Interviewer: The target is UPF0311 protein AXY_18740 from Bacillaceae: MNFKGELVMELYVHCDPALEIGDMFDGNKKVIPIVGGSFEGPNIKGEVLPGGADWNVTRPDGSSEVWARYTLKADDGTLILVTNQGKLVPKPSAGEEDKPFNFKEDMYAYTVPSFEVSDEKYNWLNNSMFIGTLDLDPKGVHLHFYKIV

The starting binder is: SINELFGKFSRKELQQFPGFTTMPFMTEKEFEKELEKKGFPEEQKEAFRELYKAMVEEREEERRR

Co-folded model of the target and the binder:
């Protein structure tokens, strides 16, 4: 079975430098504050509110796990809670390790966002499953969220 | 861009720095601690320091816009 994804949001999430928690048996942990940003999609747009964070883990093998919790504010004033979990893992090499690094070609970087919103006009956020892609941005991260249809 | 800065390195070089994708979000103190954990040759340490500095400078430039 093949699933299909329908783009519902593009986001720029702005981050401040991390609060280092430190090394533990299961990884190096840090809290990356979320301080702003924006999102836009075919049926909703607005801003990323400050006050959230990514509780980030670098696993012993060097890959990263993302666990972010934050709030979106749509242009109509509606507040939406987001939890976004993901993994950033180097893809298997095909013997071309000397080539310049390219994030999209070299990294498996995907997330599974979820939403909570009380306004019924946005129930499609409550009632759907989503996947996300993640890329790096000078001020934070650049994300695209897709509804599984 | 951050991707262009990383692109000055091979994936083999970058993967030697654990969690390199979080490098743009490290403080200088955290970055130096992580750099010193892996017995890198001094020349390679300087290359990673130049990368880190460039990432911080790009972030600061974007914030001033």
């Amino acid at each position: 079975m093949n699933f299909k994804g329908e783009l519902v949001m593009e986001l720029y999430v702005h981050c401040d430098p991390a609060l280092e928690i430190g090394d533990m048996f299961d990884g190096n942990k840090k809290v990356i504050p979320i301080v702003g940003g924006s999102f836009e999609g075919p049926n909703i747009k607005g801003e990323v509110l400050p006050g959230g964070a990514d509780w980030n883990v670098t696993r012993p093998d060097g890959s990263s796990e993302v666990w972010a919790r934050y709030t979106l504010k749509a242009d109509d004033g509606t507040l939406i809670l987001v939890t976004n979990q993901g993994k950033l893992v180097p893809k298997p090499s095909a013997g071309e390790e000397d080539k310049p690094f390219n994030f999209k070609e070299d990294m498996y970087a995907y997330t599974v966002p979820s939403f909570e919103v009380s306004d019924e006009k946005y129930n499609w956020l409550n009632n759907s499953m989503f996947i996300g892609t993640l890329d790096l941005d000078p001020k934070g991260v650049h994300l695209h969220f897709y509804k599984i249809v | 861009s951050i991707n262009e800065l990383f692109g000055k390195f091979s994936r083999k070089e970058l993967q030697q720095f654990p969690g390199f994708t979080t490098m743009p979000f490290m403080t200088e103190k955290e970055f130096e601690k992580e750099l010193e954990k892996k017995g890198f040759p001094e020349e390679q340490k300087e290359a990673f320091r130049e990368l880190y500095k460039a990432m911080v400078e790009e972030r600061e430039e974007e914030r001033r816009r």

Designer: Every structure and binding outcome here is a computer prediction, not a measurement.

Interviewer: Might a binder variant with G7H and E62I be expected to bind more poorly?

Designer: Yes, poorer binding is expected, so the start remains the best design so far. Binder H7 gains a hydrogen bond to target F101's backbone, and I62 still touches target P138 and K139. Elsewhere, polar links to target K30 and E20 disappear, perhaps outweighing that gain.

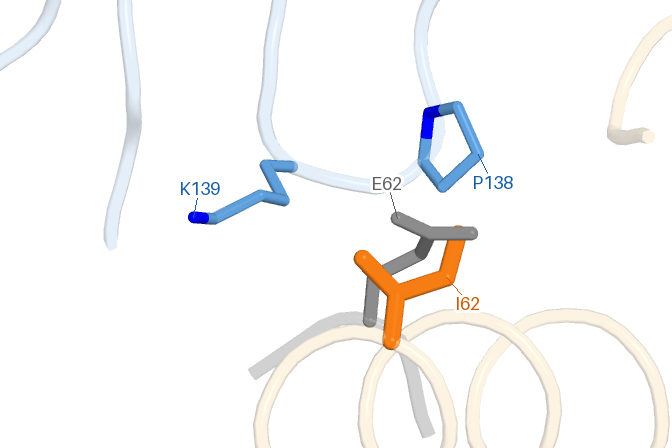
E62I beside target P138 and K139, with the old side chain gray, the new one orange and target residues blue. Only one of the repeated predictions is pictured each time, with dashes for its possible hydrogen bonds; some don't hold up in repeat predictions, and the text doesn't count them.

Interviewer: What is your verdict on T27A with E34I: help, hindrance or neither?

Designer: A predicted hindrance. Binder position 27 only grazes the target either way. Isoleucine at 34 removes a negative charge near target E20 and D23, but also a hydrogen bond to target N28, and probably suits this polar patch poorly.

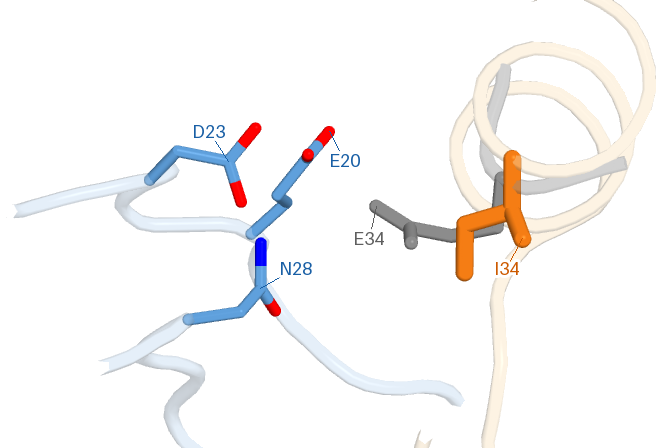
E34I near target E20, D23 and N28.

Interviewer: Is combining F25M, R59H and E62D harmful or helpful?

Designer: Harmful, the prediction suggests. Binder M25 keeps phenylalanine's partners, and H59 hydrogen-bonds to the backbone of target C15 and P138. The shorter binder D62, however, loses target P138 and K139, which may be the cost.

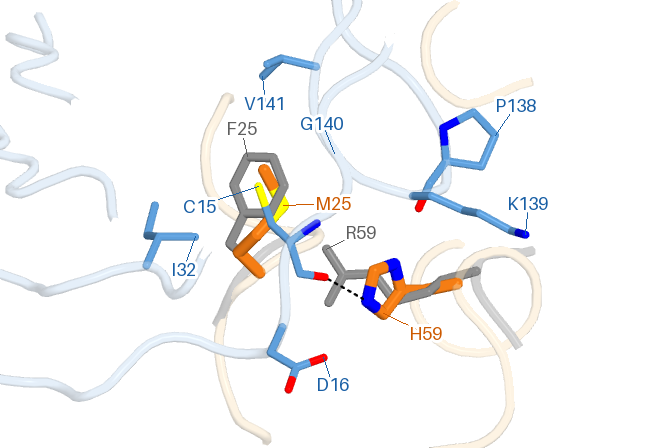
F25M and R59H among target C15, I32, P138 and K139.

Interviewer: Hypothetically, would N3H with R63M make binding worse or better?

Designer: Better, as modelled, so both carry forward. Binder position 3 trades a hydrogen bond to target F103's backbone for one to target D135. Position 63 gives up polar links to target C15 and D16 to lie against target K139. Either edit could be responsible.

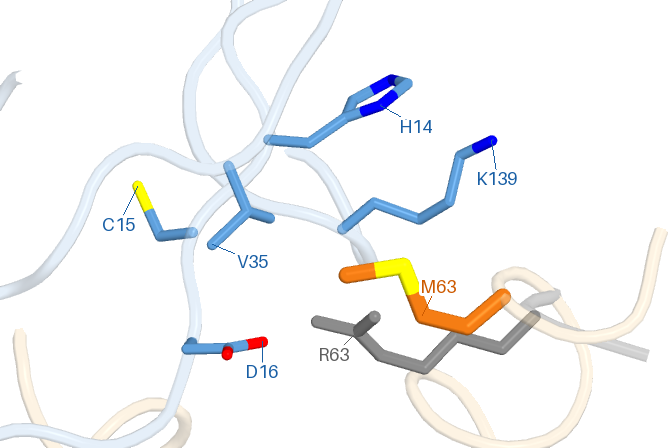
R63M near target C15, D16 and K139.

Interviewer: Might adding F6Y, R11N, E34L and R59F weaken that new design's binding?

Designer: Yes, far poorer binding is expected. Binder R11, in the second helix, makes a salt bridge to target D106 and hydrogen bonds to the target backbone at K91, E97 and K99. Asparagine loses these, a plausible cause. Binder Y6 keeps its partners, L34 hardly reaches the target, and F59 packs more widely.

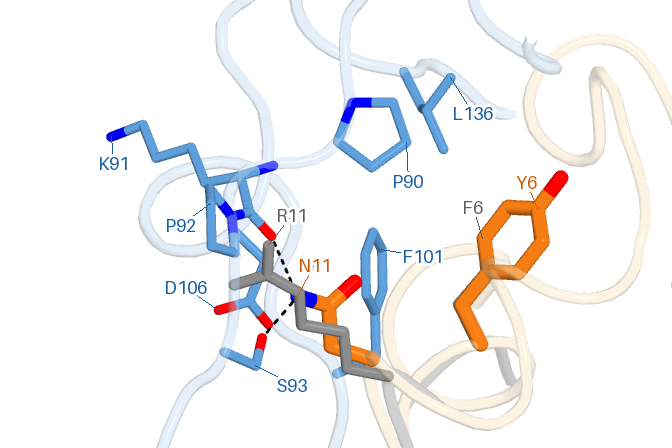
R11N and F6Y with target K91, F101, D106 and L136.

Interviewer: Are F25E, E34R and E58K together a help, a hindrance or neither?

Designer: A hindrance, by prediction. Binder E25 puts a charge against target C15 and I32, a nonpolar surface likely to disfavor it. Binder R34 hydrogen-bonds to target N28 and T58 but approaches the positive target K30. Position 58 still touches target P138.

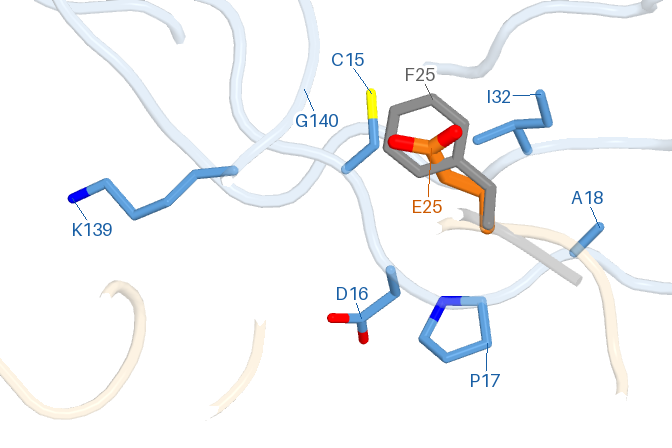
F25E beside target C15, I32 and G140.

Interviewer: Is the I2N, G7Y, K12Y and E30R variant harmful or helpful?

Designer: Very harmful in the prediction, which yields no reliable bound arrangement to interpret. The edits remove binder I2, which rests on target L136, and reverse the charge that pairs with target K30. Either might matter.

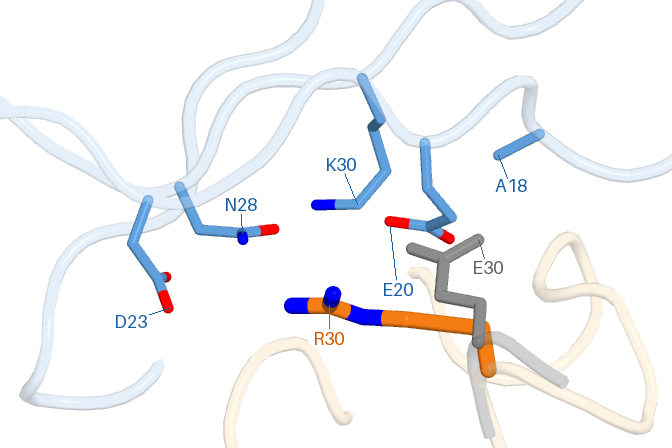
The E30R edit with target E20, D23 and K30.

Interviewer: Would F9Y, F20L, F25W and E34D make binding worse or better?

Designer: Worse, as computed. The three binder loop positions keep their partners, with W25 also reaching target K139, while binder D34 has no stable contact and R11 rearranges its bonds. The contacts offer no clear explanation.

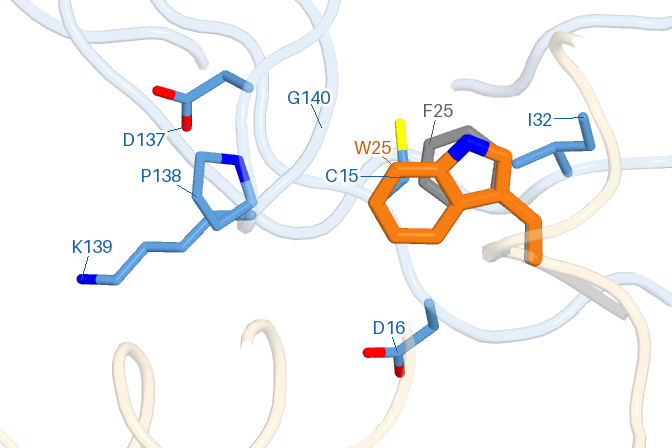
F25W beside target C15, I32 and K139.

Interviewer: Might the F20Y, E30K and E62T variant bind more poorly?

Designer: Yes, much poorer binding is expected. Lysine at binder position 30 cannot pair with target K30, and binder K33's salt bridge to target E20 also goes, suggesting a disrupted charge network. Binder Y20 stays on target F101, while T62 loses target P138.

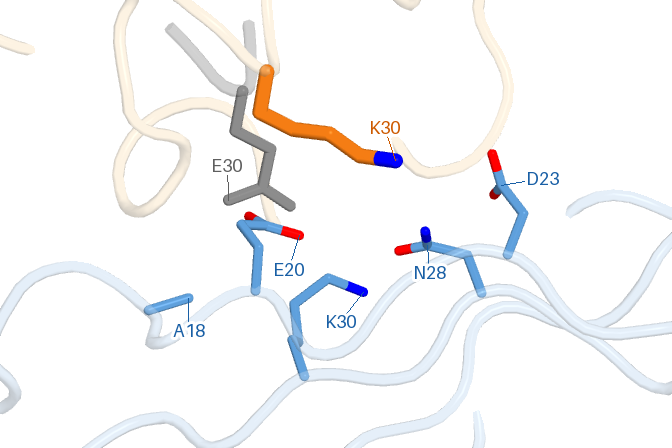
The binder's E30K edit near target E20 and K30.

Interviewer: How do you judge Q15N, T21E and M63I: help, hindrance or neither?

Designer: A computed hindrance. Binder N15 and E21 gain hydrogen bonds to target K91 and S64 respectively, and I63 stays on target K139. But binder R11 loses backbone bonds, and E21 brings a charge against the nonpolar target L88 and M107, both possible costs.

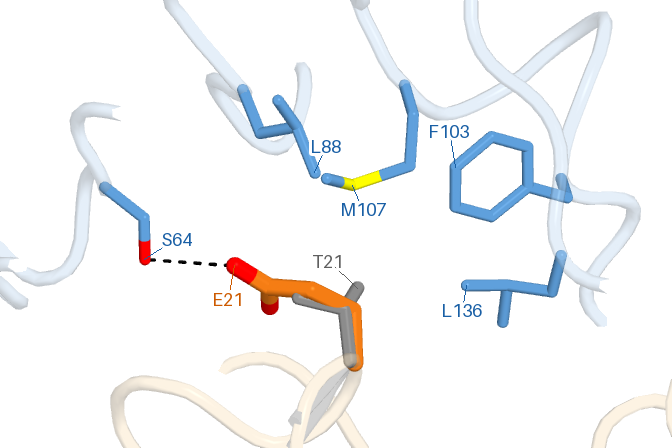
T21E among target S64, L88 and M107.

Interviewer: Is Q16K with T21V harmful or helpful?

Designer: Neither, the prediction suggests, so they are not kept. Binder position 16 makes no lasting contact either way. Valine at 21 keeps target L88 and adds target F103, without evident benefit.

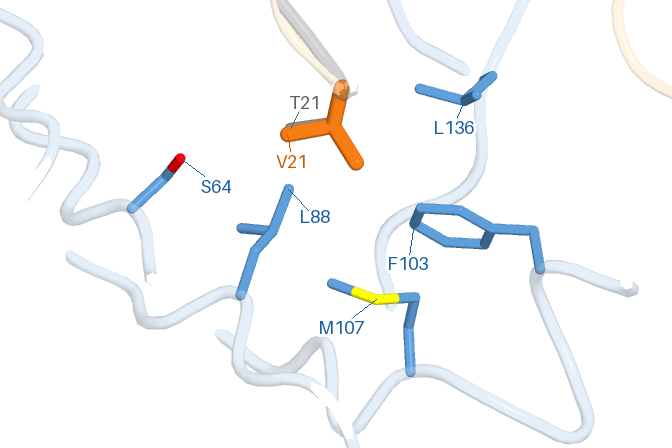
T21V beside target L88 and F103.

Interviewer: Hypothetically, would I2V, L14I and F25R make binding worse or better?

Designer: Far worse, as modelled. Binder R25 gains a hydrogen bond to target G140's backbone but loses target I32, and its charge probably suits that site badly. Binder V2 slips off target L136 and D137, while I14 stays on target F101.

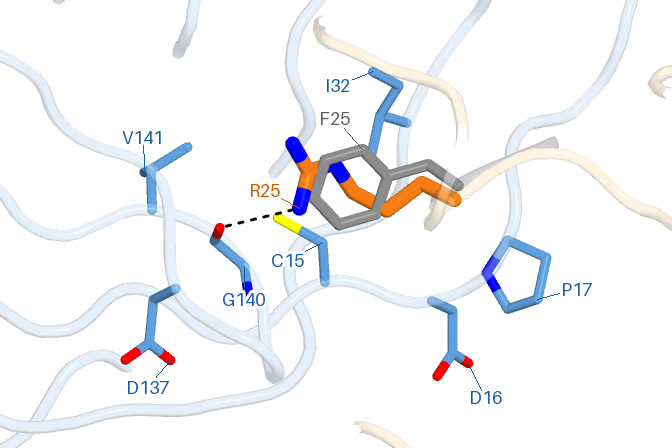
F25R near target C15, I32 and G140.

Interviewer: Might the S10T, T21V and R59H variant bind more poorly?

Designer: No, it is predicted to bind better and becomes the best design so far. Binder T10 adds packing against target K99, V21 adds target F103, and H59 hydrogen-bonds to the backbone of target C15 and P138. The last two edits also appear in variants that bring no gain, but that doesn't isolate S10T.

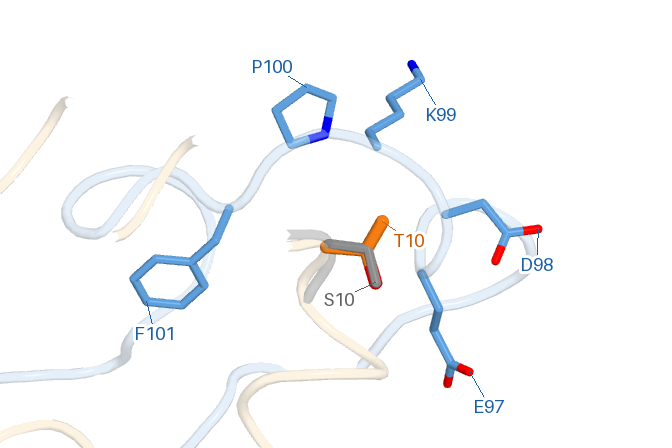
S10T beside target D98 and K99.

Interviewer: What is your verdict on adding F6K, F9Y and E34D?

Designer: A large predicted hindrance, with no trustworthy placement of the binder. Binder F6, in the first helix, normally lies against target F101 and L136, so a charge on that hydrophobic surface is my suspect.

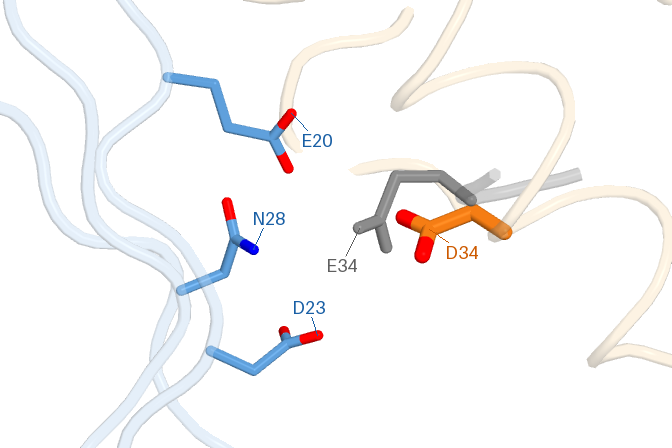
E34D, laid onto the earlier design's pose, near target E20, D23 and N28.

Interviewer: Is F9I with T22F harmful or helpful?

Designer: Harmful, going by the prediction. Binder I9 keeps the backbone bond to target F101. Binder F22 leaves target K30 for target I32, N56, S64, V66 and L88, while salt bridges to target K30 and E20 vanish. Those losses, or the missing ring at position 9, may outweigh the packing.

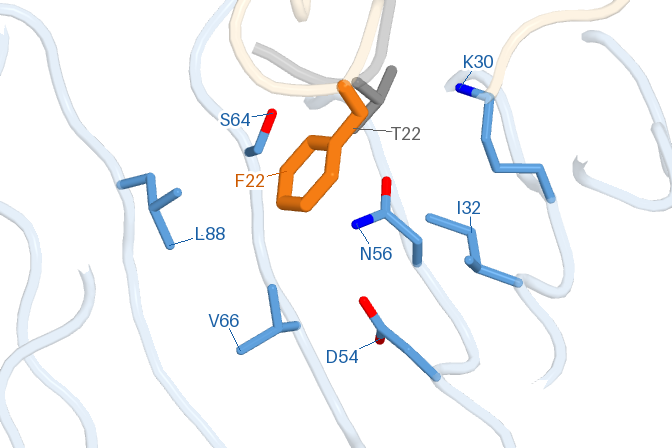
T22F among target K30, I32, V66 and L88.

Interviewer: Would R11G with K33E make binding worse or better?

Designer: Far worse, as computed. Glycine at binder position 11 gives up arginine's contacts with target K91, E97 and D106, and may loosen the helix. The charge reversal at 33 also removes a salt bridge to target E20.

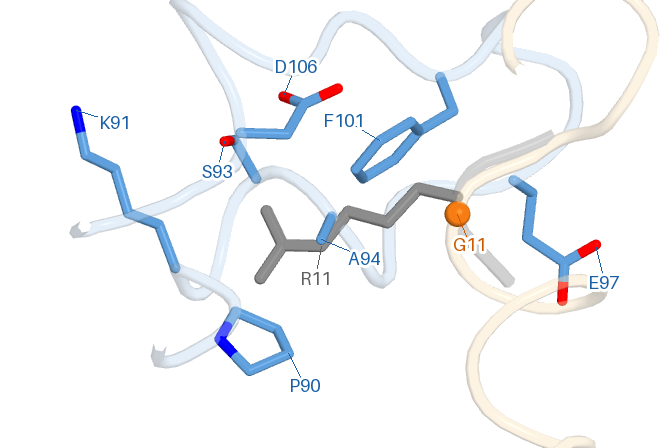
R11G near target K91, E97 and D106.

Interviewer: Might I2V, F6R and R11N be expected to weaken binding?

Designer: Yes, a large drop is expected. Binder V2 and R6 both lose their hold on the target, and bonds from binder H3 and F9 go too. Although binder N11 hydrogen-bonds to target D106, the first helix seems to disengage.

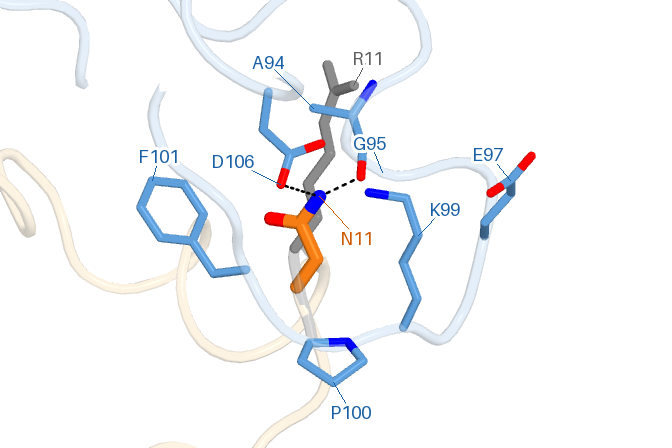
R11N beside target K99, F101 and D106.

Interviewer: Are F9I, Q15R and T22N a help, a hindrance or neither?

Designer: A major hindrance, by prediction. Binder I9 keeps its backbone bond, R15 takes over R11's bond to target K91, and N22 swaps target K30 for target N56. These modest exchanges don't explain so large a drop.

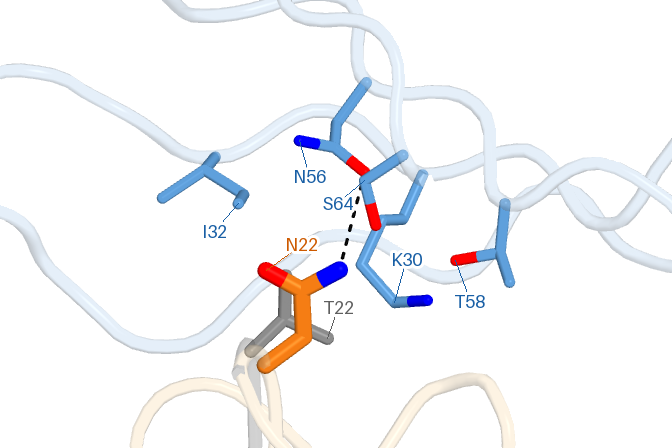
T22N near target K30 and N56.

Interviewer: Is combining I2V, Q15R, T22F and E34Q harmful or helpful?

Designer: Helpful, the prediction suggests, and all four are kept. Binder V2 touches target L136 through P138, R15 forms a salt bridge with target E97, and F22 again covers target I32, V66 and L88. The neutral binder Q34 hydrogen-bonds to target D23, where glutamate faces a like charge. The first three edits also occur in poorer variants, so context seems to matter.

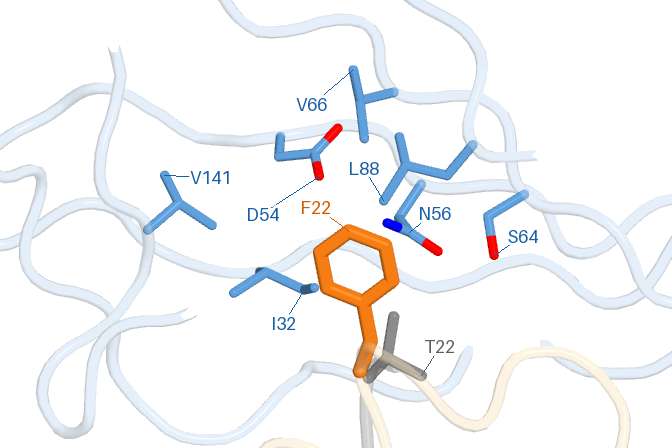
T22F among target I32, N56, S64, V66 and L88.

Interviewer: Which design is best overall?

Designer: That last variant, predicted to bind far better than the start and with a confidently modelled interface. It carries I2V, N3H, S10T, Q15R, T21V, T22F, E34Q, R59H and R63M: SVHELFGKFTRKELRQFPGFVFMPFMTEKEFEKQLEKKGFPEEQKEAFRELYKAMVEEHEEEMRR

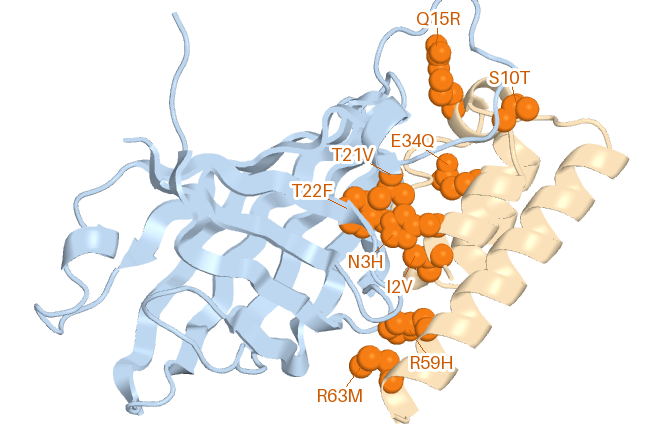
The final complex, with the target pale blue, the binder pale orange and side chains changed from the start as orange spheres.

Interviewer: What does this target want from a binder?

Designer: Every variant combines edits, so individual preferences are inferences. The predictions favor a hydrophobic center: binder F6, L14 and F20 around target F101, binder V21 against target L88 and F103, and binder F25 against target C15 and I32. Phenylalanine at binder position 22 can extend that packing, given suitable accompanying edits.

Around that center, they favor arginines at binder positions 11 and 15, facing the acidic target E96, E97 and D106. Binder K33, K37 and a neutral Q34 suit target D23, while histidines at binder positions 3 and 59 offer hydrogen bonds to target D135 and the backbone of target C15.

They disfavor charges at binder positions 6 and 25, a shortened side chain at 11, and charge reversals at 30 or 33. Even conservative replacements of binder F6 and F25 appear only in poorer variants, so the predictions favor keeping both phenylalanines.